The target was the glyoxalase-like domain protein from Leptospira.

Target sequence: MIQFYASNFQSTDCTVSANLYSELFGFKIVVNSGTHSELLCSNKKGILIFSKESKNCPVSPGTLTFRIDKEEWDDFKTILFSRGFIMEVQDSRYVSVLDPWKNRIWFYFS

Starting antibody Fv, with heavy (HC) and light (LC) chains each numbered sequentially: VH: QVQLVQSGAEVKKPGASVKVSCKASGYTSKFSPSNWVRQAPGQGLEWMGWIYPSNGFTNYAQKVQGRVTMTADTSTSTAYMDLRSLRSDDTAVYYCARENYGSLDGGMSVWGQGTTVTVSS VL: DIVMTQTPLSLSVTPGQPASISCKSSQSVLLGNSPTDLYWYLQKPGQPPQLLIYKASNRFSGVPDRFSGSGSGTDFTLKISRVEAEDVGIYYCMQYLITPYTFGQGTKVEIK

Co-folded model of the target and the binder:
Amino acid sequence: MIQFYASNFQSTDCTVSANLYSELFGFKIVVNSGTHSELLCSNKKGILIFSKESKNCPVSPGTLTFRIDKEEWDDFKTILFSRGFIMEVQDSRYVSVLDPWKNRIWFYFS
Amino acid sequence: QVQLVQSGAEVKKPGASVKVSCKASGYTSKFSPSNWVRQAPGQGLEWMGWIYPSNGFTNYAQKVQGRVTMTADTSTSTAYMDLRSLRSDDTAVYYCARENYGSLDGGMSVWGQGTTVTVSS
Amino acid sequence: DIVMTQTPLSLSVTPGQPASISCKSSQSVLLGNSPTDLYWYLQKPGQPPQLLIYKASNRFSGVPDRFSGSGSGTDFTLKISRVEAEDVGIYYCMQYLITPYTFGQGTKVEIK
């Protein structure tokens, strides 16, 4: 039986990216090394993996979508800007940002 | 600008526990952590851990892992640090620290006044 | 853990003279392609630490322009162009990249 397990992002140092996401999103680090890290997302429904690209572990920048309450976005974006995220596109339903490793995150306004 | 006000000084015996509170005045984001940092007399600064207020997740320094519990009450804008099984080398000033909302500093830009905890026989 | 090493540990400075403090990290404190997560604090006697410089080179609000930070990677410097009496205290660098967040040992600055 095939089951969804995790989504992958790239990093140049997976301890650094794990710490950043733990601090910003409140995700819990459950595996932590420079070449591989895993975080339990705050709703406990998913795993985010960071991988450092290598010949034996090919990876590229990822894209994920998270849900956020529309009224909370102005607070959260201030936090993201403080840590080097770049805003890309925004409309009434969605916004996209890039993290320091060029991974893309969409936020769906609910 | 947010201000952090901590609970008052405590004198404890070895083996006891202490719970320090840190109340924010003004707006603080639930999407950024409250940090705890301590400083033994004549010594440098030592980070103890943080709590992420929106979901209660914590990250503790290994040195205090197993003896510390950090909690947050978002309804009162108050963070707590409970340190158990106190030893004489836990004598220190305990600070809470967090980022200032609306600034781009991204670190520990706002500090409480500190809470002196003295552990003596 | 990232070890932060400050030099010197103590400075005695004639008022109006410059001061320079070095901070070296045991590994790079770069955040991907973003500014460095290196911070400088001043702790005046009897007070909590106060932020002077964030992200290696940015002065925090209200910090006089005689304070400047520079450096990248593993080597960082705080400079005070003209030391004043109010600058007395202990200066700490800190990395905010990877937990545990770590501070340098501190540099005590005194007026001669």

All structures and binding outcomes were predictions drawn from a modeled interface, not measurements.

The first mutant, HC K30Y + LC G32Y, replaced a lysine that formed a salt bridge with target Glu72 and a glycine that grazed target Pro100 and Trp101. It was predicted to destabilize the complex severely, so the starting Fv remained the working design. No reliable binding mode emerged, possibly because of the lost charge pair or the added bulk in the LC loop.

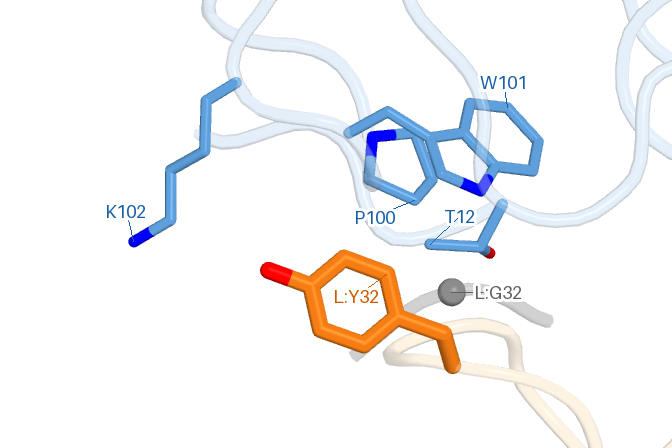
LC G32Y near target Pro100 and Trp101, with the old residue in gray, the new side chain in orange and target residues in blue. Each close-up shows one of several predicted models, with close polar atoms joined by dashes; the text counts only contacts that most of the models share.

In HC G102S + HC G106P + LC L97P, the first glycine had lain near target Thr78 and the second near Ser82 and Arg83. The leucine had rested on target Val16, its backbone hydrogen-bonded to Asn19. Predicted binding was essentially unchanged, and the edits were not kept. The new residues made little contact and LC Pro97 lost the backbone bond, but a new bond from LC Tyr96 to target Arg83 may have compensated.

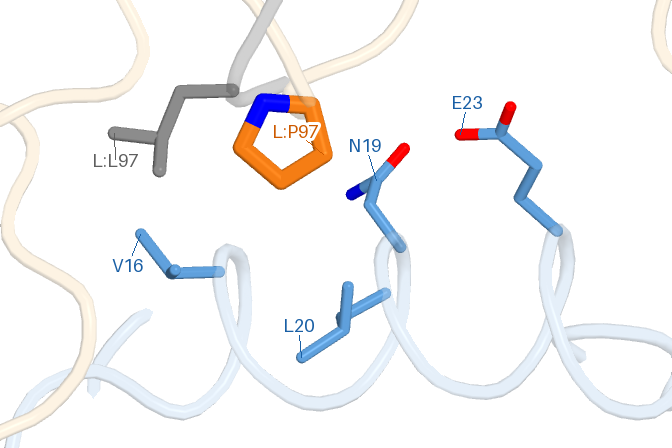
LC L97P beside target Val16 and Asn19.

HC Y52W + HC Y101H altered two tyrosines. HC Tyr52 had contacted target Glu23, Leu24 and Gly26 and bonded to the Leu24 backbone, while HC Tyr101 had lain against target Asp75 and Thr78. The pair was predicted to diminish binding sharply. The Fv could not be placed with confidence, and neither substitution could be blamed individually.

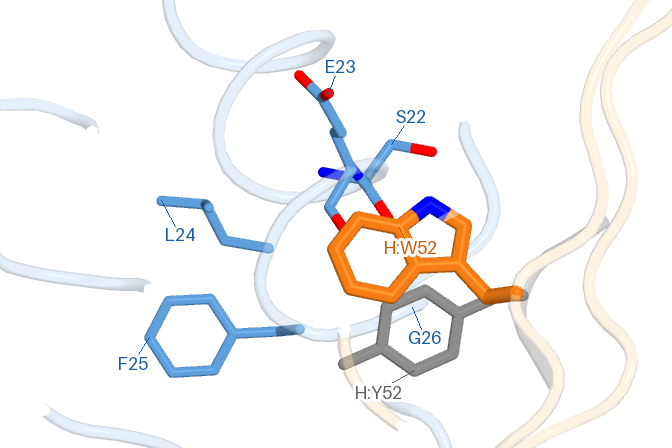
HC Y52W laid onto the working design's pose, near target Glu23, Leu24 and Gly26.

Next came HC Y27F + HC P33A + LC Y101P. HC Tyr27 had hydrogen-bonded to target Asp75, HC Pro33 had touched target Glu23, and LC Tyr101 had bonded to target Asn19 and Glu23. This mutant was predicted to destabilize the complex greatly. Its orientation was uncertain, but the removal of two hydrogen-bonding hydroxyls was a plausible cause.

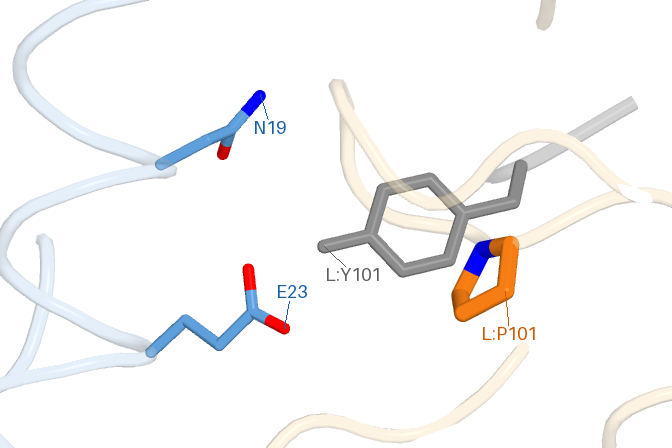
LC Y101P with target Asn19 and Glu23.

HC F31W + LC K55Q + LC Y101H changed the phenylalanine seated against target Glu72, Asp75 and Phe76, the lysine bonded to the target Ser82 backbone, and the tyrosine bridging target Asn19 and Glu23. Together they were predicted to diminish binding severely. With no dependable structure, crowding by the indole could not be distinguished from weakened LC hydrogen bonding.

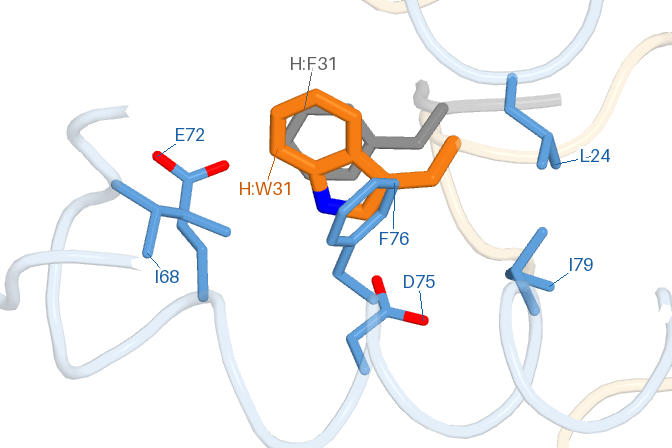
HC F31W among target Glu72, Asp75, Phe76 and Ile79.

In HC Y52R + HC Y101R + HC G106L, the outgoing residues had respectively contacted the target around Leu24, covered Asp75 and Thr78, and skirted Ser82 and Arg83. The combination was predicted to destabilize the complex. HC Arg52 bonded to the backbone of target Glu23, Leu24 and Phe25, and HC Arg101 paired with target Asp75, while HC Leu106 found no lasting partner. These polar gains apparently did not repay lost contacts with target Thr78, Phe81 and Gly84.

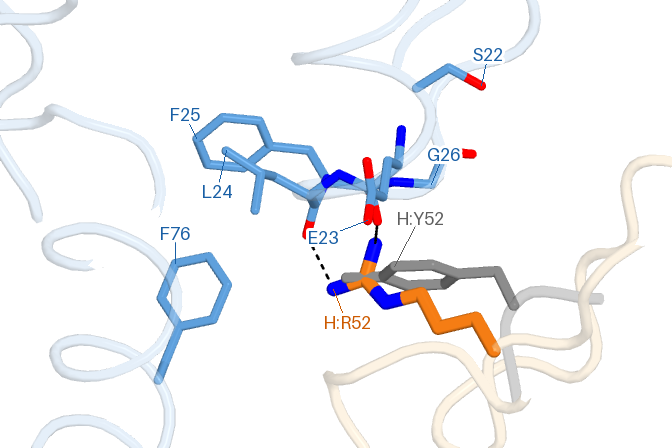
HC Y52R beside target Glu23, Leu24 and Phe25.

HC Y52F + HC G106L + LC N33D revisited the tyrosine bonded to target Leu24 and the glycine near target Ser82 and Arg83, and replaced an asparagine sharing a backbone hydrogen bond with target Pro100. It was predicted to diminish binding greatly and gave no trustworthy binding mode. The missing hydroxyl, added bulk and new charge were all possible contributors.

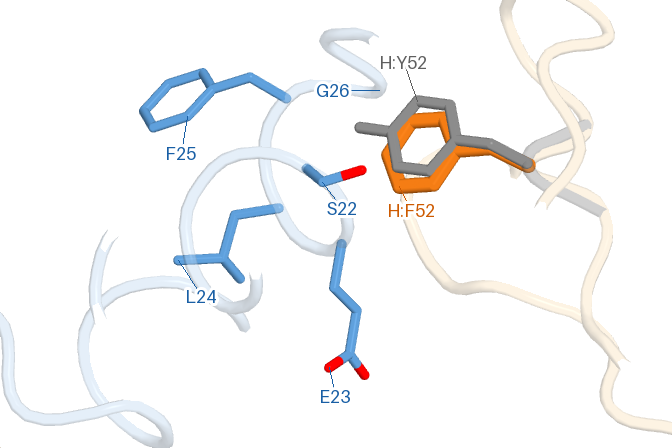
HC Y52F near target Glu23, Leu24 and Gly26.

The single edit HC G106M placed a long side chain where glycine had only brushed target Ser82 and Arg83. This alone was predicted to destabilize the complex severely, leaving the Fv without a reliable placement. Methionine may have disturbed the loop, although simple crowding was an incomplete explanation, since earlier mutants with proline or, in one case, leucine here had retained a defined interface.

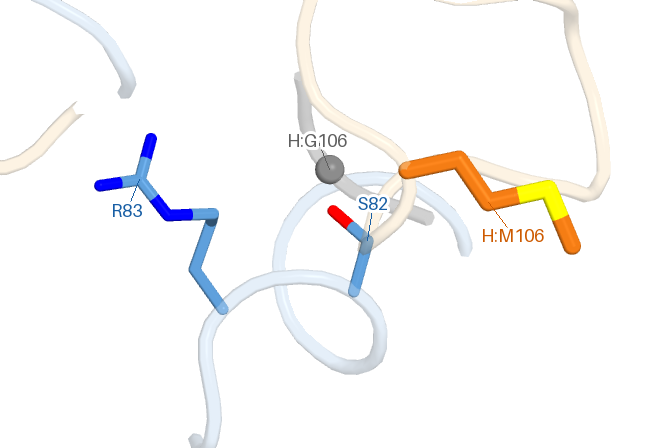
HC G106M laid onto the working design's pose, beside target Ser82 and Arg83.

LC L31R + LC L97F exchanged two leucines, the first nestled against target Leu20, Pro100 and Trp101 and the second against target Val16. The edits were predicted to diminish binding sharply. New contacts could not be assigned, but a charge in the largely nonpolar patch, or a rigid ring beside Val16, may have fitted poorly.

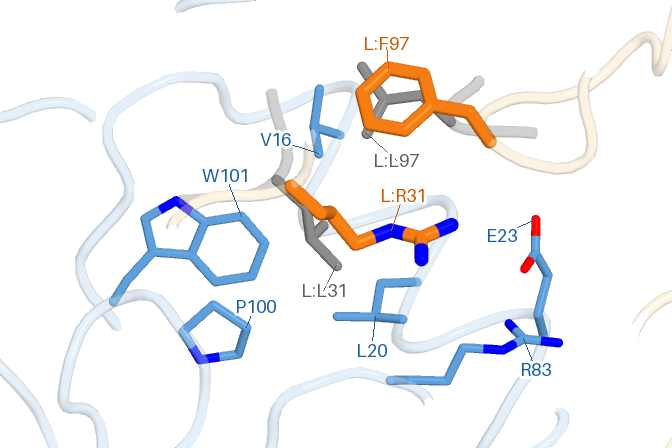
LC L31R + LC L97F with target Val16, Leu20, Pro100 and Trp101.

HC F31L shortened the side chain lying against target Glu72, Asp75 and Phe76. It was predicted to boost binding, and this mutant became the working design. Leucine retained the Glu72 and Phe76 contacts, but HC Ser29 lost its hold on target Asp75 and Ile79, and HC Glu99 approached the like-charged target Glu23. The contacts therefore did not explain the gain.

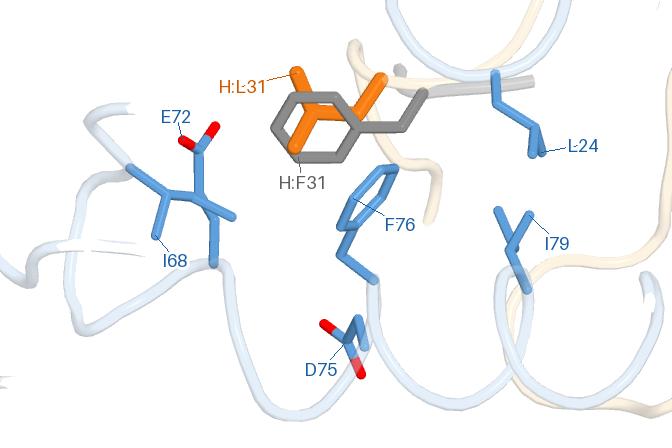
HC F31L facing target Glu72, Asp75 and Phe76.

HC L31F + HC F57Y + LC D37L reversed the preceding edit and added two others. HC Leu31 had touched target Glu72 and Phe76, HC Phe57 had lain on target Phe27, Lys28 and Lys44, and LC Asp37 had lacked a consistent target partner. Predicted to stabilize the complex greatly, this mutant became the working design. HC Phe31 and HC Ser29 regained target Asp75, HC Tyr57 stayed on target Phe27 and Lys28, and LC Leu37 met target Arg83. Leucine may have suited the aliphatic stretch of that arginine, although no edit was isolated.

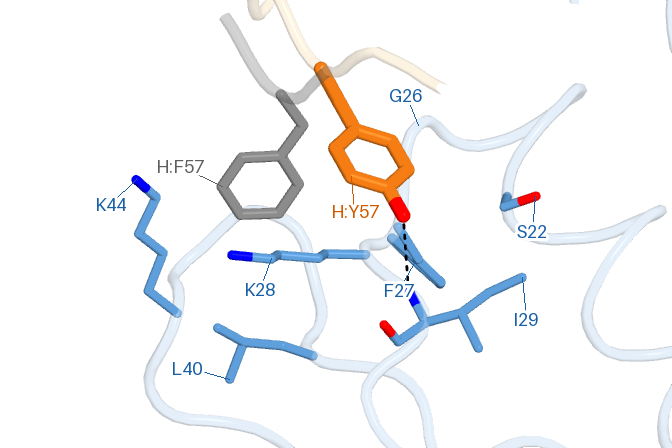
HC F57Y near target Phe27, Lys28 and Ile29.

In HC Y52F + HC Y101R + LC P35I, the first tyrosine had spanned target Glu23 to Gly26, the second had covered target Asp75 and Thr78, and the proline had abutted target Arg83. The mutant was predicted to diminish binding and was set aside. HC Phe52 kept its packing but lost the Leu24 bond, HC Arg101 traded packing for a salt bridge to Asp75, and LC Ile35 touched target Arg83 and Gly84 as LC Leu37 disengaged. Again, a new charge pair seemed insufficient to offset the losses.

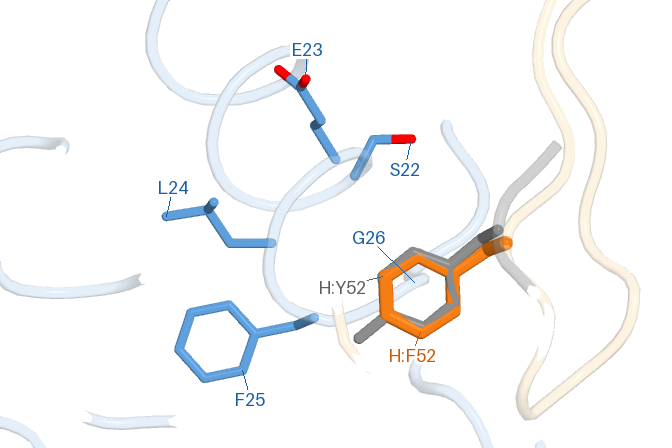
HC Y52F alongside target Ser22 through Gly26.

HC Y101F + LC L31V removed a hydroxyl from the ring on target Asp75 and Thr78 and trimmed the leucine contacting target Leu20, Arg83, Pro100 and Trp101. Predicted stability hardly moved, and the working design stood. HC Phe101 preserved both contacts, suggesting that the ring mattered more than its hydroxyl. LC Val31 still found nonpolar partners in target Val16 and Trp101.

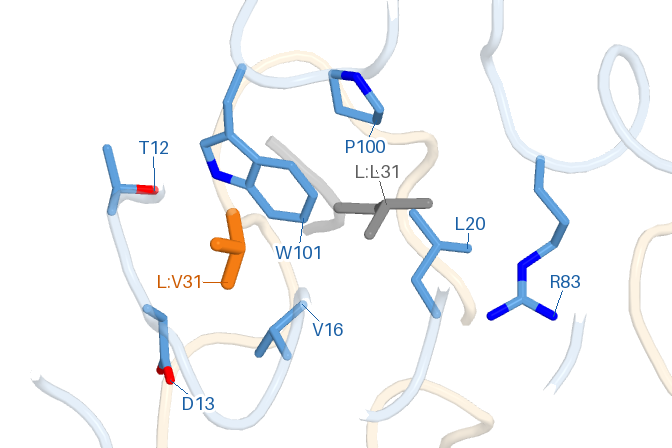
LC L31V among target Val16, Leu20, Pro100 and Trp101.

HC E99A + LC G32M + LC P35E replaced a glutamate bonded to target Ser82, the glycine bordering target Pro100 and Trp101, and the proline on target Arg83. The prediction was neutral, and nothing was carried forward. LC Met32 settled against target Thr12, Pro100 and Trp101, whereas HC Ala99 lost contact and LC Glu35 merely grazed target Gly84. Gains and losses may have canceled.

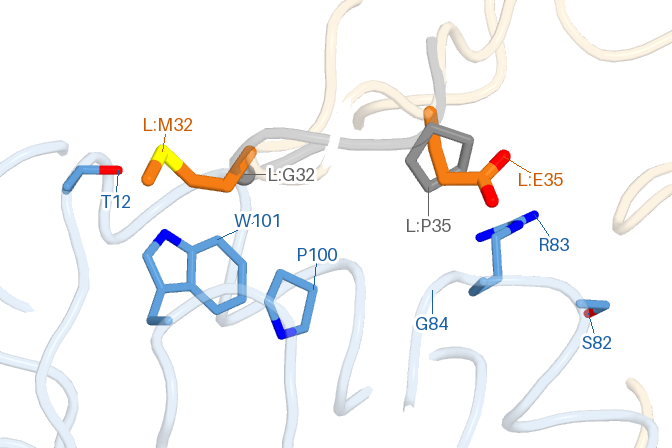
LC G32M + LC P35E with target Thr12, Arg83, Gly84, Pro100 and Trp101.

HC Y27N + HC F31V + HC P33Q fell within one loop, where the tyrosine had bonded to target Asp75, the phenylalanine had contacted target Glu72, Asp75 and Phe76, and the proline had touched target Glu23. These edits were predicted to destabilize the complex severely. HC Gln33 still reached Glu23, but HC Asn27 disengaged, HC Val31 kept only Phe76, and HC Lys30 lost its salt bridge. The smaller side chains probably loosened the loop from the target helix.

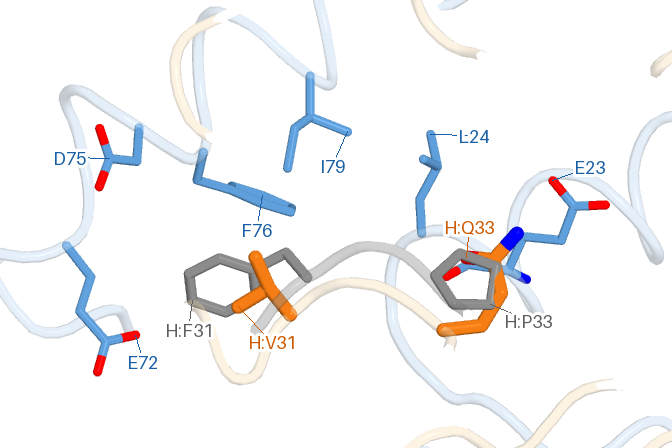
HC F31V + HC P33Q near target Glu23, Glu72, Asp75 and Phe76.

LC P35I + LC Y101H changed the proline against target Arg83 and the tyrosine bonded to target Asn19 and Glu23. The pair was predicted to boost binding and entered the working design. LC Ile35 maintained the Arg83 contact and LC His101 bonded only to Glu23, which gained a hydrogen bond from HC Trp50 and lost one from LC Tyr96. A better fit around either target residue was possible, but the contacts did not settle the cause. Each edit had earlier appeared in an unfavorable combination, showing how accompanying changes could obscure an edit's value.

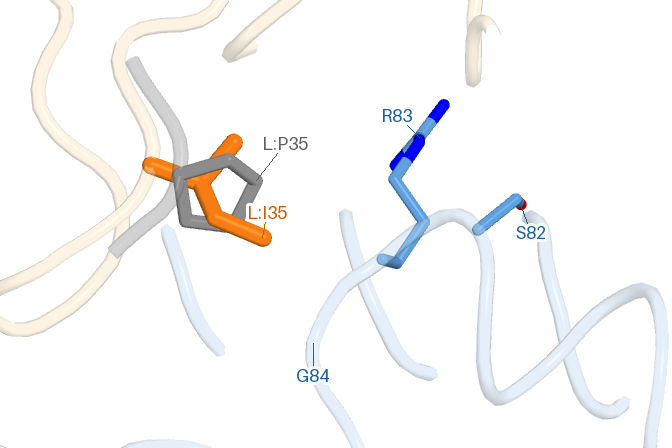
LC P35I beside target Ser82, Arg83 and Gly84.

In HC Y57N + HC G102S, the tyrosine had rested on target Phe27 and Lys28 and bonded to the Ile29 backbone, while the glycine had lain near target Thr78. Binding was predicted to stay about level, so the working design was retained. HC Asn57 bonded to the target Gly26 backbone, perhaps making up for the lost ring, and HC Ser102 made no persistent contact.

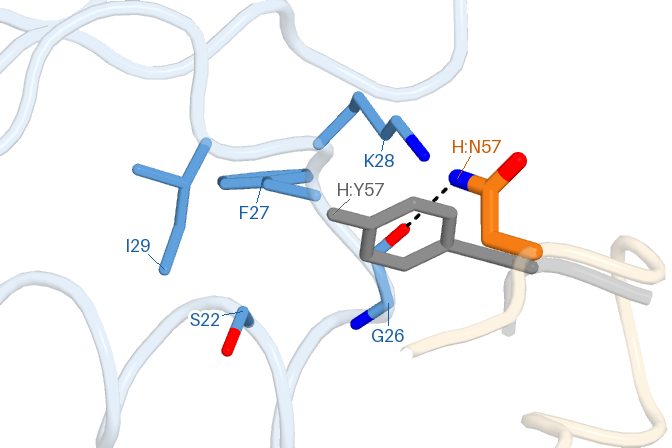
HC Y57N near target Gly26, Phe27, Lys28 and Ile29.

The best design overall carried HC F57Y + LC P35I + LC D37L + LC Y101H, which together were predicted to stabilize the complex greatly relative to the starting Fv.

Final sequence: VH: QVQLVQSGAEVKKPGASVKVSCKASGYTSKFSPSNWVRQAPGQGLEWMGWIYPSNGYTNYAQKVQGRVTMTADTSTSTAYMDLRSLRSDDTAVYYCARENYGSLDGGMSVWGQGTTVTVSS VL: DIVMTQTPLSLSVTPGQPASISCKSSQSVLLGNSITLLYWYLQKPGQPPQLLIYKASNRFSGVPDRFSGSGSGTDFTLKISRVEAEDVGIYYCMQYLITPHTFGQGTKVEIK

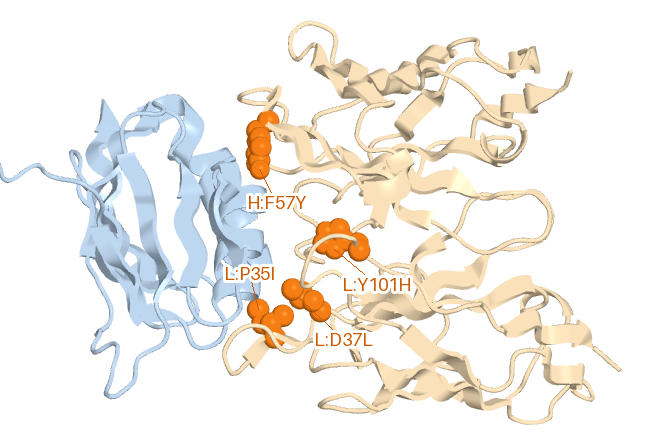
The whole final complex, with the target in pale blue, the binder in pale orange and side chains differing from the start as orange spheres.

Overall, the predictions favored a binder that held the target helix bearing Glu72, Asp75 and Phe76 with a tyrosine at HC 27, a positive charge at HC 30, phenylalanine or leucine at HC 31, and tyrosine or phenylalanine at HC 101. Around target Glu23 and Leu24, they favored rings able to hydrogen-bond, namely HC Trp50, HC Tyr52 and LC His101. Aliphatic side chains suited LC 35 and LC 37 against target Arg83, and LC 31 and LC 97 on the patch formed by target Val16, Leu20, Pro100 and Trp101. HC 57 was more permissive, accepting either ring packing or a hydrogen bond to the target backbone.

The predictions most directly disfavored methionine at HC 106. Combined edits gave less certain grounds for avoiding any replacement of HC Tyr52, small residues at both HC 27 and HC 31, and arginine in place of the packing side chains at LC 31 or HC 101, even where it offered a salt bridge.